Substitutions in a minibinder against a bacterial YlxR domain-containing protein

The target is a bacterial YlxR domain-containing protein: MAREHIPSACPEPSSLPGPVRTCVGCRKRAAKNELVRVTVGSDAHGHPAVVPDPAATAPGRGAHLHPTMECYDLAVRRKAFGRALRVTTGLSSAPVGEYLGSADGTAPHPRSTDRDWSSSS

The starting minibinder is: PHLPVYRDKDDNYAFRFNGRYFYFYDMTDPPIIAPISKEQYRYYKKYGYEVPPEELKRAAREYLAQQ

Here is the predicted structure of the unmutated complex.
Amino acid sequence: MAREHIPSACPEPSSLPGPVRTCVGCRKRAAKNELVRVTVGSDAHGHPAVVPDPAATAPGRGAHLHPTMECYDLAVRRKAFGRALRVTTGLSSAPVGEYLGSADGTAPHPRSTDRDWSSSS
Amino acid sequence: PHLPVYRDKDDNYAFRFNGRYFYFYDMTDPPIIAPISKEQYRYYKKYGYEVPPEELKRAAREYLAQQ
């Protein structure tokens, strides 16, 4: 183990299982298995929408997100889904929000997220 | 120094620079560059595909030059 000091300010690589990805909401790195993949799909009316891809099997371009309403709201506020998926037209993200709400446990749940970000839109 | 750049279909990149391994993601502002382990780099080599170094965009090179 020869490399005990590295002068650059880079953080140490995580020992997390699996490959590293970026949450498009908070912009922090995490293991892929800690994030939910999202991709372009269709809503119930056939319009383009961001849809969850929890099995990570959907073809095409995807993005990754912490499965929390906080990171979802950050991504919506900053239009991160359209940027990451390279779509500039109106892109509903409601299917992802519904997925996170139905999969929500108890902990990292922002209880007033819809009020906190309304002033910056 | 001029080692292959690998990526996946989700715009995640891995590359080697000065004997260290790095992750790059260009779909945030600013782009994300951060160190990764050799094993994480090998994941991109195994399951991703090789691309020309210019796909690391000028932003990645400028970011590294600032560090």

All structures and binding effects described here are computed predictions, not measurements.

Would glycine in place of the binder's Asp11, with serine in place of Tyr23, disrupt binding? Yes, predicted binding falls sharply. On the binder's second strand, Asp11 forms salt bridges with target Arg61 and Arg86. On the third, Tyr23 lies against target Val20, Arg21 and Arg29 and hydrogen-bonds to Thr22. Neither small replacement keeps a steady contact, so both losses may contribute. The starting design remains the parent, the best design so far, on which the next trial builds.

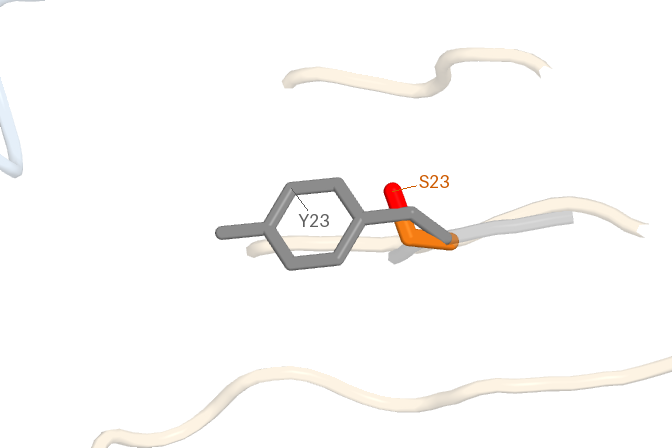
Serine in place of Tyr23, with the old side chain gray and the new one orange; target residues, blue in close-ups, are too distant to be drawn here. Here and below, any dashes link polar atoms that lie close in one sampled model; the text goes by what most predictions agree on, which may be fewer bonds.

Is a variant with lysine in place of Arg20 and arginine in place of Pro35 likely to gain or lose affinity? It is predicted to lose affinity. Pro35, on the fourth strand, rests on target Pro13 while its backbone hydrogen-bonds to target Arg29; the arginine only grazes Arg29. Binder position 20, on the third strand, has no steady contact either way, which points to position 35 without proving it responsible. The parent stays.

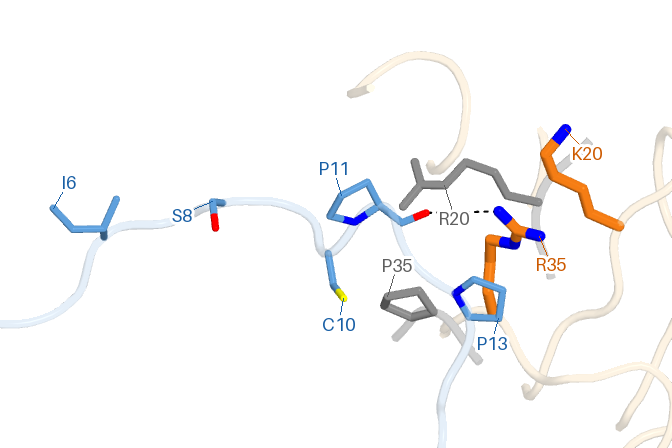
Arginine in place of Pro35 and lysine in place of Arg20, with target Cys10, Pro11 and Pro13.

Does lysine in place of Arg20, with tryptophan in place of Tyr23, rate as positive, negative or null for affinity? Strongly negative, by prediction. The variant cannot be placed reliably on the target, so its contacts are unknown. Tryptophan is aromatic but is larger than tyrosine and lacks its hydroxyl, so it may fit poorly beside target Thr22. Neither substitution is kept.

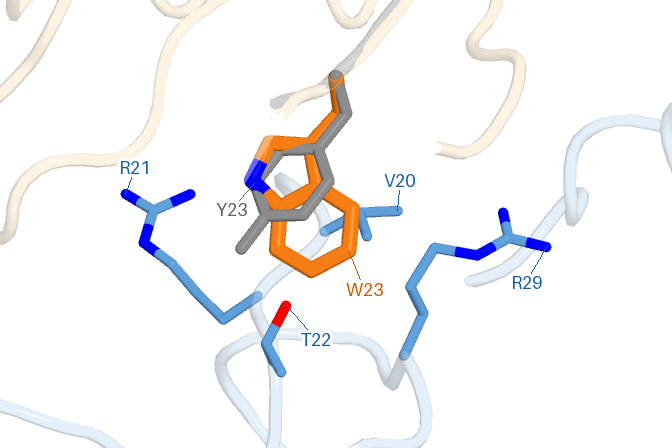
Tryptophan in place of Tyr23, laid onto the parent's pose beside target Val20, Arg21, Thr22 and Arg29.

Does binding go up, down or stay flat with tyrosine in place of Asp8, aspartate in place of Asn12 and leucine in place of Tyr23? Far down, in the model. In the parent, Asp8 on the first strand forms a salt bridge with target Arg21, and binder Asn12 and Tyr23 lean on the same arginine. The variant has no dependable bound arrangement, perhaps because these partners of Arg21 all change together. It is set aside.

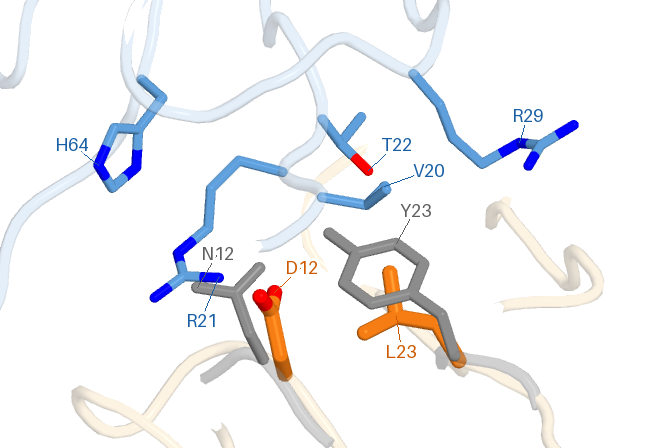
Leucine in place of Tyr23 and aspartate in place of Asn12, on the parent's pose with target Val20, Arg21, Thr22, Arg29 and His64.

What happens to binding with proline in place of Asp11, valine in place of Pro35 and methionine in place of Gln40? It is predicted to weaken. The binder sits differently, with its new Pro11 against target Arg27 and the salt bridges from that position gone. Val35 makes no steady contact, and Met40, in the first helix, loses glutamine's light touch on target Ser14, Leu16, Gly18 and Val20. The shift makes the cause hard to assign, and the parent is retained.

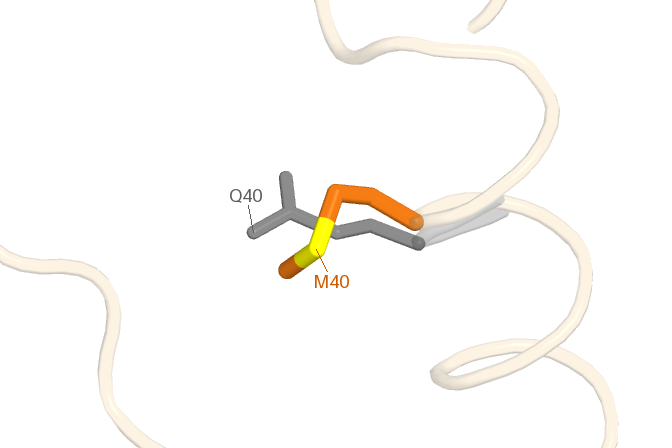
Methionine in place of Gln40, with the parent laid onto the new pose and no target residue near enough to draw.

Would proline in place of Lys9 and glutamine in place of Asn12 disrupt binding? Yes, modelled binding is weaker. Lys9 sits in a loop near the like charge of target Arg37, but it also hydrogen-bonds to the backbone of target Ala58. Proline gives up both and merely brushes target Arg61. Gln12 still rests on target Arg21, while binder Pro35 slips off target Pro13. The lost contacts may outweigh any relief from repulsion, and the parent stands.

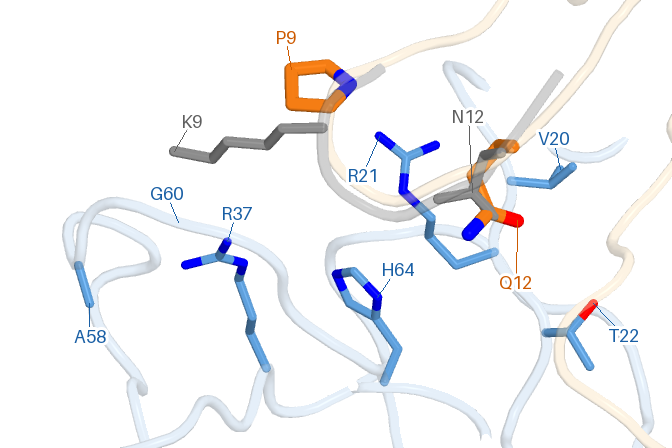
Proline in place of Lys9 and glutamine in place of Asn12, with target Arg21, Arg37 and Ala58.

Is affinity likely to rise or fall with glutamate in place of Tyr23 and valine in place of Gln40? It is expected to fall steeply. No trustworthy complex emerges. An acid might seem suited to target Arg21 and Arg29, but glutamate lacks the flat ring that tyrosine lays against them and against target Val20. Since Gln40 makes only glancing contact, the tyrosine is the likelier loss. Both substitutions are dropped.

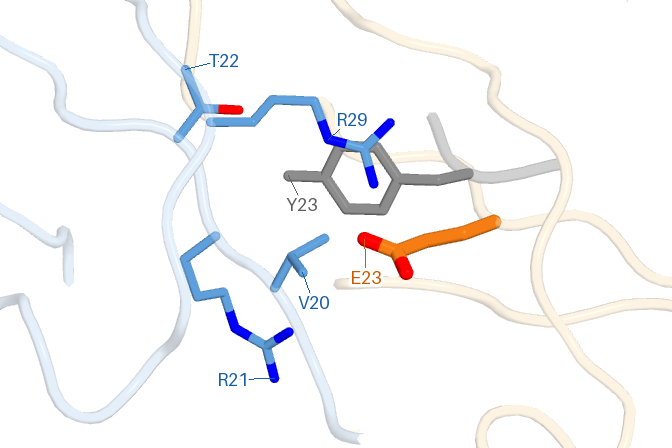
Glutamate in place of Tyr23, with target Val20, Arg21, Thr22 and Arg29.

Is glutamate in place of Asn12, with tyrosine in place of Arg20, positive, negative or null for affinity? Negative, the prediction says. Glu12, on the second strand, stays against target Arg21 and adds a salt bridge to it. Tyr20 reaches target Pro11, where the arginine had no steady partner. Both look like gains, so the contacts do not explain this result. The parent is unchanged.

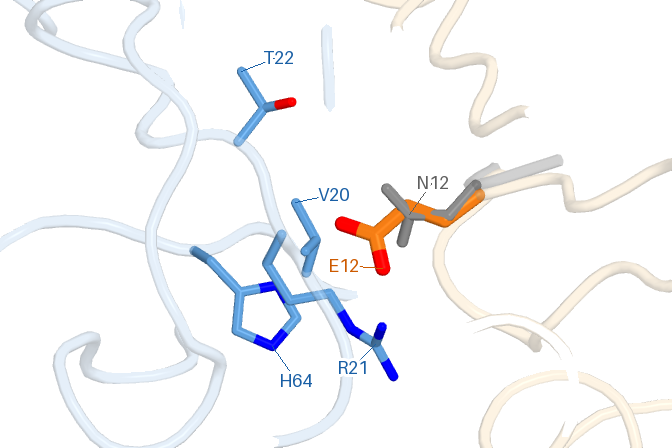
Glutamate in place of Asn12, with target Val20, Arg21, Thr22 and His64.

Up, down or flat: how do valine in place of Arg7, serine in place of Tyr23 and isoleucine in place of Met27 affect binding? Predicted binding goes far down. Valine removes a positive charge near target Arg86, which ought to help. However, serine strips away the tyrosine ring, and isoleucine alters a loop residue that contacts target Arg83 and Ala84. The variant's placement is too uncertain to separate these effects, and it is discarded.

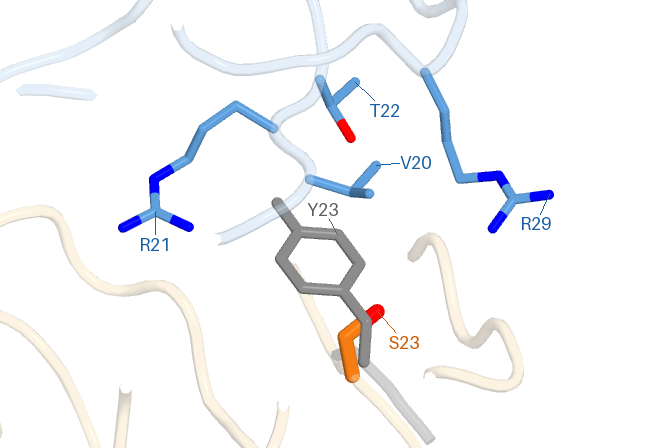
Serine in place of Tyr23, with target Val20, Arg21, Thr22 and Arg29.

What happens if we go with glycine in place of Asp11, lysine in place of Arg20 and glutamate in place of Pro35? Computed binding gets weaker. Gly11 cannot form the salt bridges to target Arg61 and Arg86, and neighbouring binder Asp10 loses its packing against target His64. Glu35 only skims target Arg29, and Lys20 has no steady contact. Two separate patches thus appear to loosen, and the parent stays.

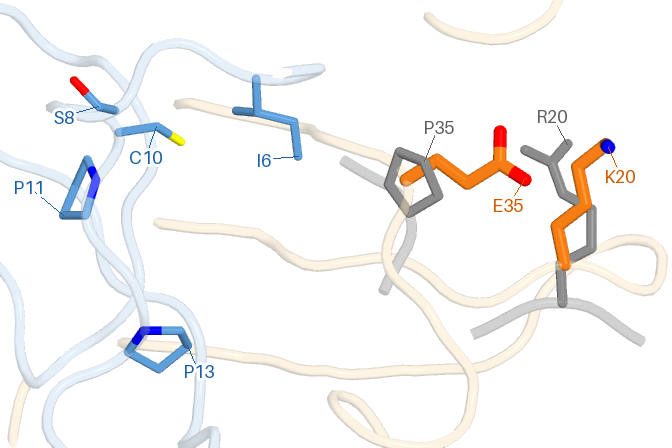
Glutamate in place of Pro35 and lysine in place of Arg20, with target Cys10, Pro11 and Pro13.

Would glutamate in place of Asp26 and aspartate in place of Thr28 disrupt binding? Yes, severely, according to the prediction. Both lie in the loop after the third strand, where Asp26 has no steady target partner and Thr28 rests against target Arg27. The variant finds no convincing position. One possibility is that position 28 needs to pack against the arginine more than it needs an opposite charge. Neither change is carried forward.

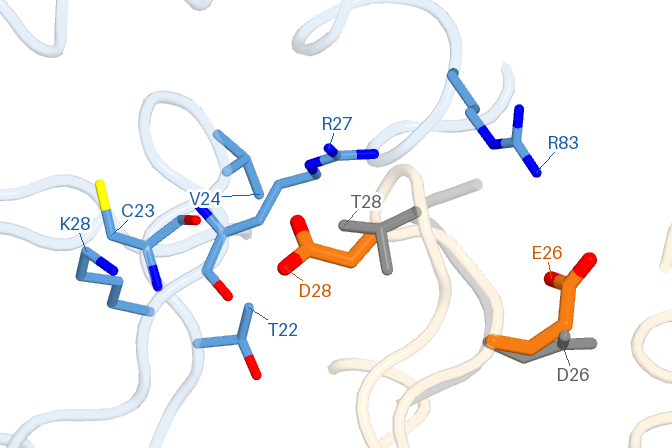
Aspartate in place of Thr28 and glutamate in place of Asp26, on the parent's pose with target Val24, Arg27, Lys28 and Arg83.

Is a variant with valine in place of Arg20 and leucine in place of Asp29 likely to gain or lose affinity? Likely neither, as predicted affinity roughly holds. Binder loop position 29 hydrogen-bonds to target Arg27 through its backbone, so leucine preserves that bond while adding contact with target Arg83. The new valine has no steady contact, and binder Tyr44 loses its hydrogen bond to target Arg21. Gain and loss may cancel, and the parent is kept.

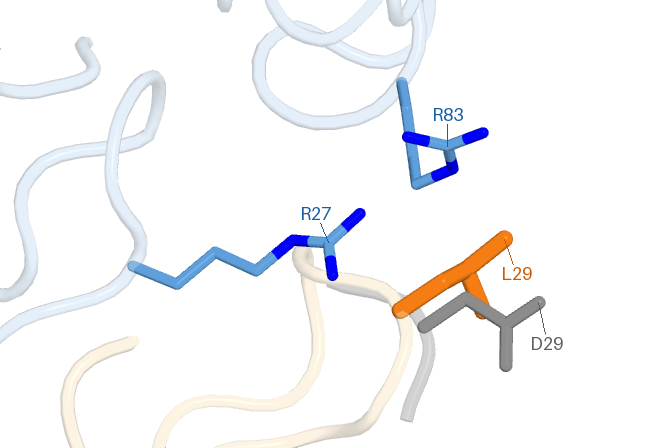
Leucine in place of Asp29, with target Arg27 and Arg83.

How do tyrosine in place of Asp10, glycine in place of Tyr23 and leucine in place of Ser37 rate for affinity: positive, negative or null? Strongly negative, in the model. Loop residue Asp10 forms a salt bridge with target Arg37, hydrogen-bonds to the backbone of Gly62 and nestles against His64. Binder Ser37 hardly reaches target Pro13. Losing both the acid and the Tyr23 ring plausibly explains why no reliable complex appears. The parent remains.

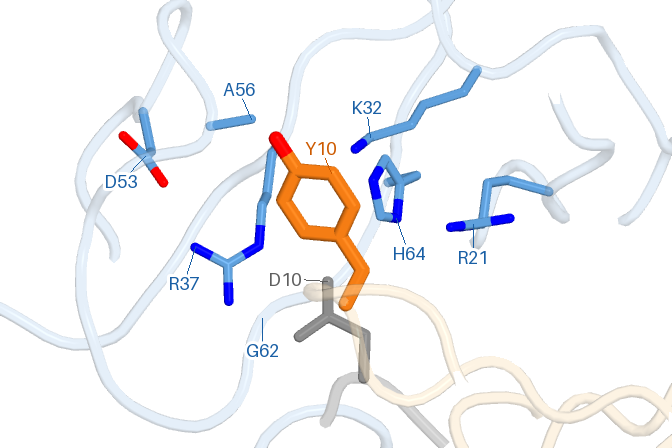
Tyrosine in place of Asp10, on the parent's pose with target Arg37, Gly62 and His64.

Is binding up, down or flat with leucine in place of Asp11 and tyrosine in place of Met27? Down by a large margin, as computed. Leucine is shaped much like aspartate but offers no charge to target Arg61 and Arg86. Tyrosine may also be too bulky where methionine meets target Ala84. With no secure placement of the variant, both reasons are inferences, and neither substitution is kept.

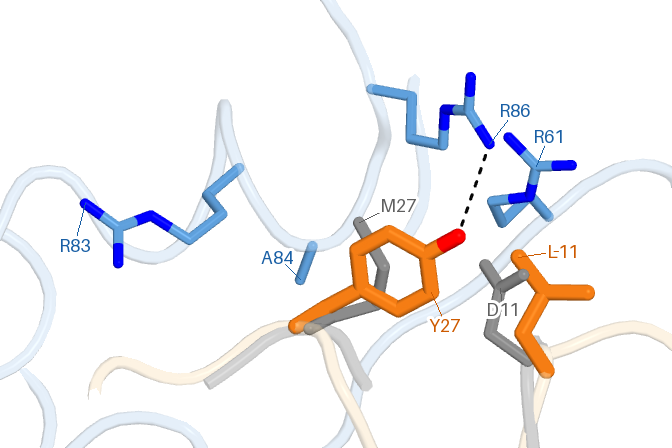
Tyrosine in place of Met27 and leucine in place of Asp11, with target Arg61, Arg83, Ala84 and Arg86.

What becomes of binding with aspartate in place of Tyr25 and glutamate in place of Met27? It is predicted to get much weaker. Tyr25, on the third strand, covers target Thr22 and Val24, and Met27 lies against target Ala84. Acids would be costly to bury on these uncharged surfaces, even with arginines nearby, which may be why the variant has no clear binding mode. The parent stands.

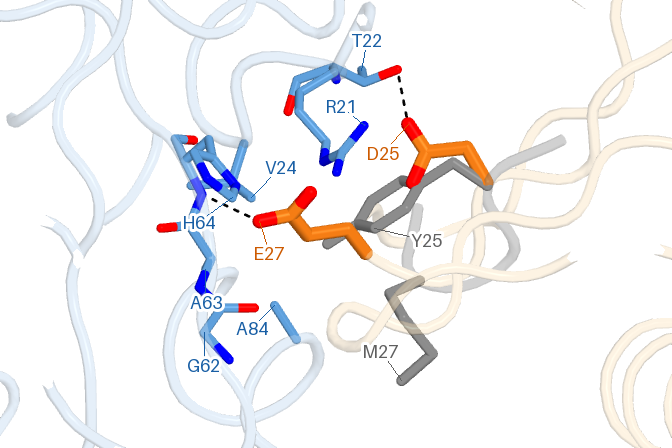
Glutamate in place of Met27 and aspartate in place of Tyr25, with target Thr22, Val24 and Ala84.

Would glycine in place of Arg20, serine in place of Thr28 and tyrosine in place of Ile32 disrupt binding? Yes, the predicted loss is large. Serine removes a methyl group beside target Arg27, and tyrosine adds bulk where Ile32, on the fourth strand, meets target Arg29. Glycine could also loosen the binder's sheet. The variant cannot be positioned with confidence, so the cause stays open, and the parent is retained.

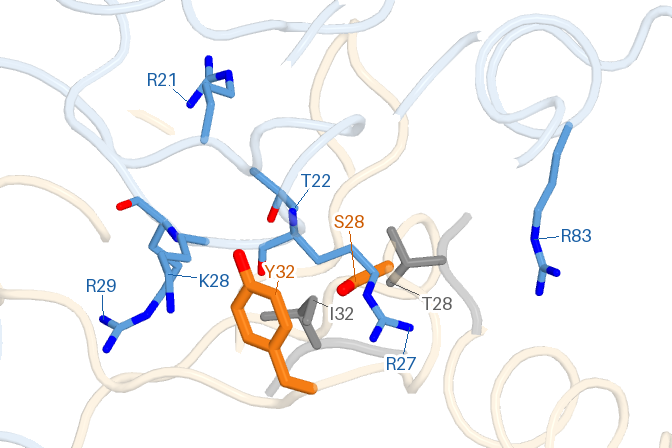
Tyrosine in place of Ile32 and serine in place of Thr28, on the parent's pose with target Arg27, Lys28 and Arg29.

Is affinity likely to be gained or lost with asparagine in place of Met27, valine in place of Thr28 and arginine in place of Pro35? A gain is predicted. Asn27 gives up methionine's backbone bond to target Arg83, but stays against Ala84 and hydrogen-bonds to that residue's backbone and to Arg86. An amide suits this spot because it can both donate and accept hydrogen bonds. Val28, a nonpolar match for threonine's shape, keeps contact with target Arg27 and reaches Val24, which binder Tyr25 releases. Binder Pro30 also comes to rest on target Arg27.

Arg35 trades proline's contacts for packing against target Glu12. The same arginine appeared earlier in a variant predicted to bind less well, so the loop changes are the likelier source of the gain, though none is isolated. All three substitutions pass into the new parent.

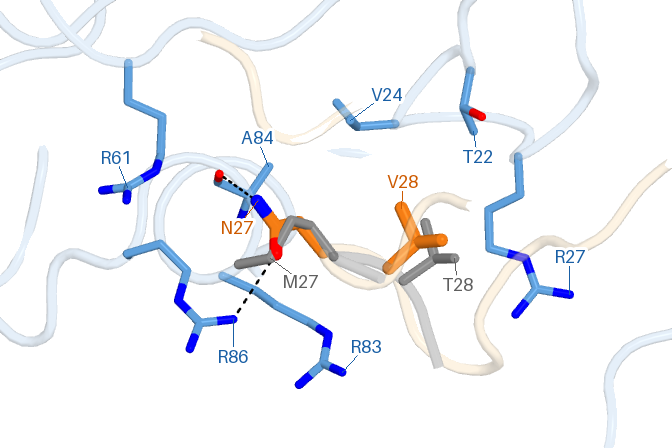
Asparagine in place of Met27 and valine in place of Thr28, with the earlier binder laid onto the new pose beside target Val24, Arg27, Ala84 and Arg86.

Is phenylalanine in place of Asn27, with tryptophan in place of Ile32, positive, negative or null for affinity? The prediction is strongly negative. Phenylalanine's side chain cannot hydrogen-bond to target Ala84 or Arg86, and tryptophan may crowd target Arg29. No well-defined complex is available to check either idea. The parent keeps Asn27 and Ile32.

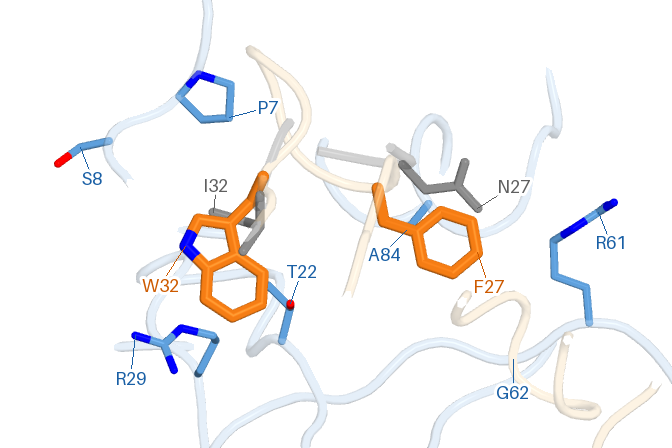
Phenylalanine in place of Asn27 and tryptophan in place of Ile32, on the parent's pose with target Arg29, Arg61 and Ala84.

Up, down or flat: how do phenylalanine in place of Pro53 and arginine in place of Glu62 affect binding? Up, in the model. Both positions lie in the second helix, and neither has a steady target contact in the parent. Phe53 still has none, and Arg62 sits near the like charge of target Arg83, so these contacts do not explain the gain. Removing a proline might steady the helix, but that is conjecture. Both substitutions are carried forward.

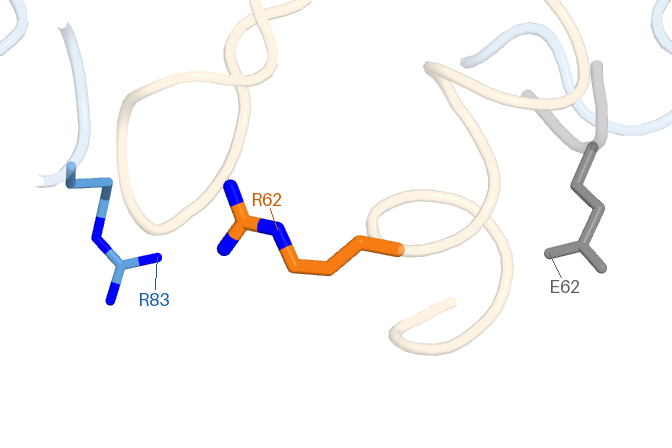
Arginine in place of Glu62, with the earlier binder laid onto the new pose beside target Arg83.

The best design overall carries Asn27, Val28, Arg35, Phe53 and Arg62, and is predicted to bind far better than the start: PHLPVYRDKDDNYAFRFNGRYFYFYDNVDPPIIARISKEQYRYYKKYGYEVPFEELKRAARRYLAQQ

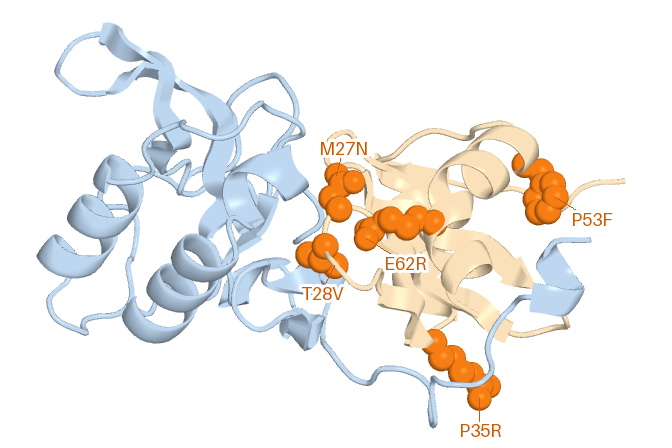
The final complex, with the target pale blue, the binder pale orange and the side chains that differ from the start as orange spheres.

Against this arginine-rich target, the predictions favor well-placed acids alongside aromatic packing. Binder Asp8 pairs with target Arg21, Asp10 with target Arg37, and Asp11 with target Arg61 and Arg86. Binder Tyr23 lies against target Val20, Arg21 and Arg29 and bonds to Thr22; every variant replacing it fares far worse, although each has other changes too. Binder Tyr25, Tyr43 and Tyr44 extend this patch along target Gly18 to Thr22.

In the binder's loop, the favored combination is a small amide at 27, bonding to target Ala84 and Arg86, and a compact nonpolar residue at 28, against target Val24. Position 29 bonds through its backbone and tolerates leucine. Position 35 seems to depend on context: in the final design, its arginine rests on target Cys10 and Pro13 and recovers the backbone bond to Arg29. Phe53 and Arg62 are favored as a pair, for unclear reasons. The predictions disfavor combinations that remove the paired aspartates or Tyr23, put large rings at 27 or 32, or add acids at 25, 27 or 28, however positive the target's surface looks.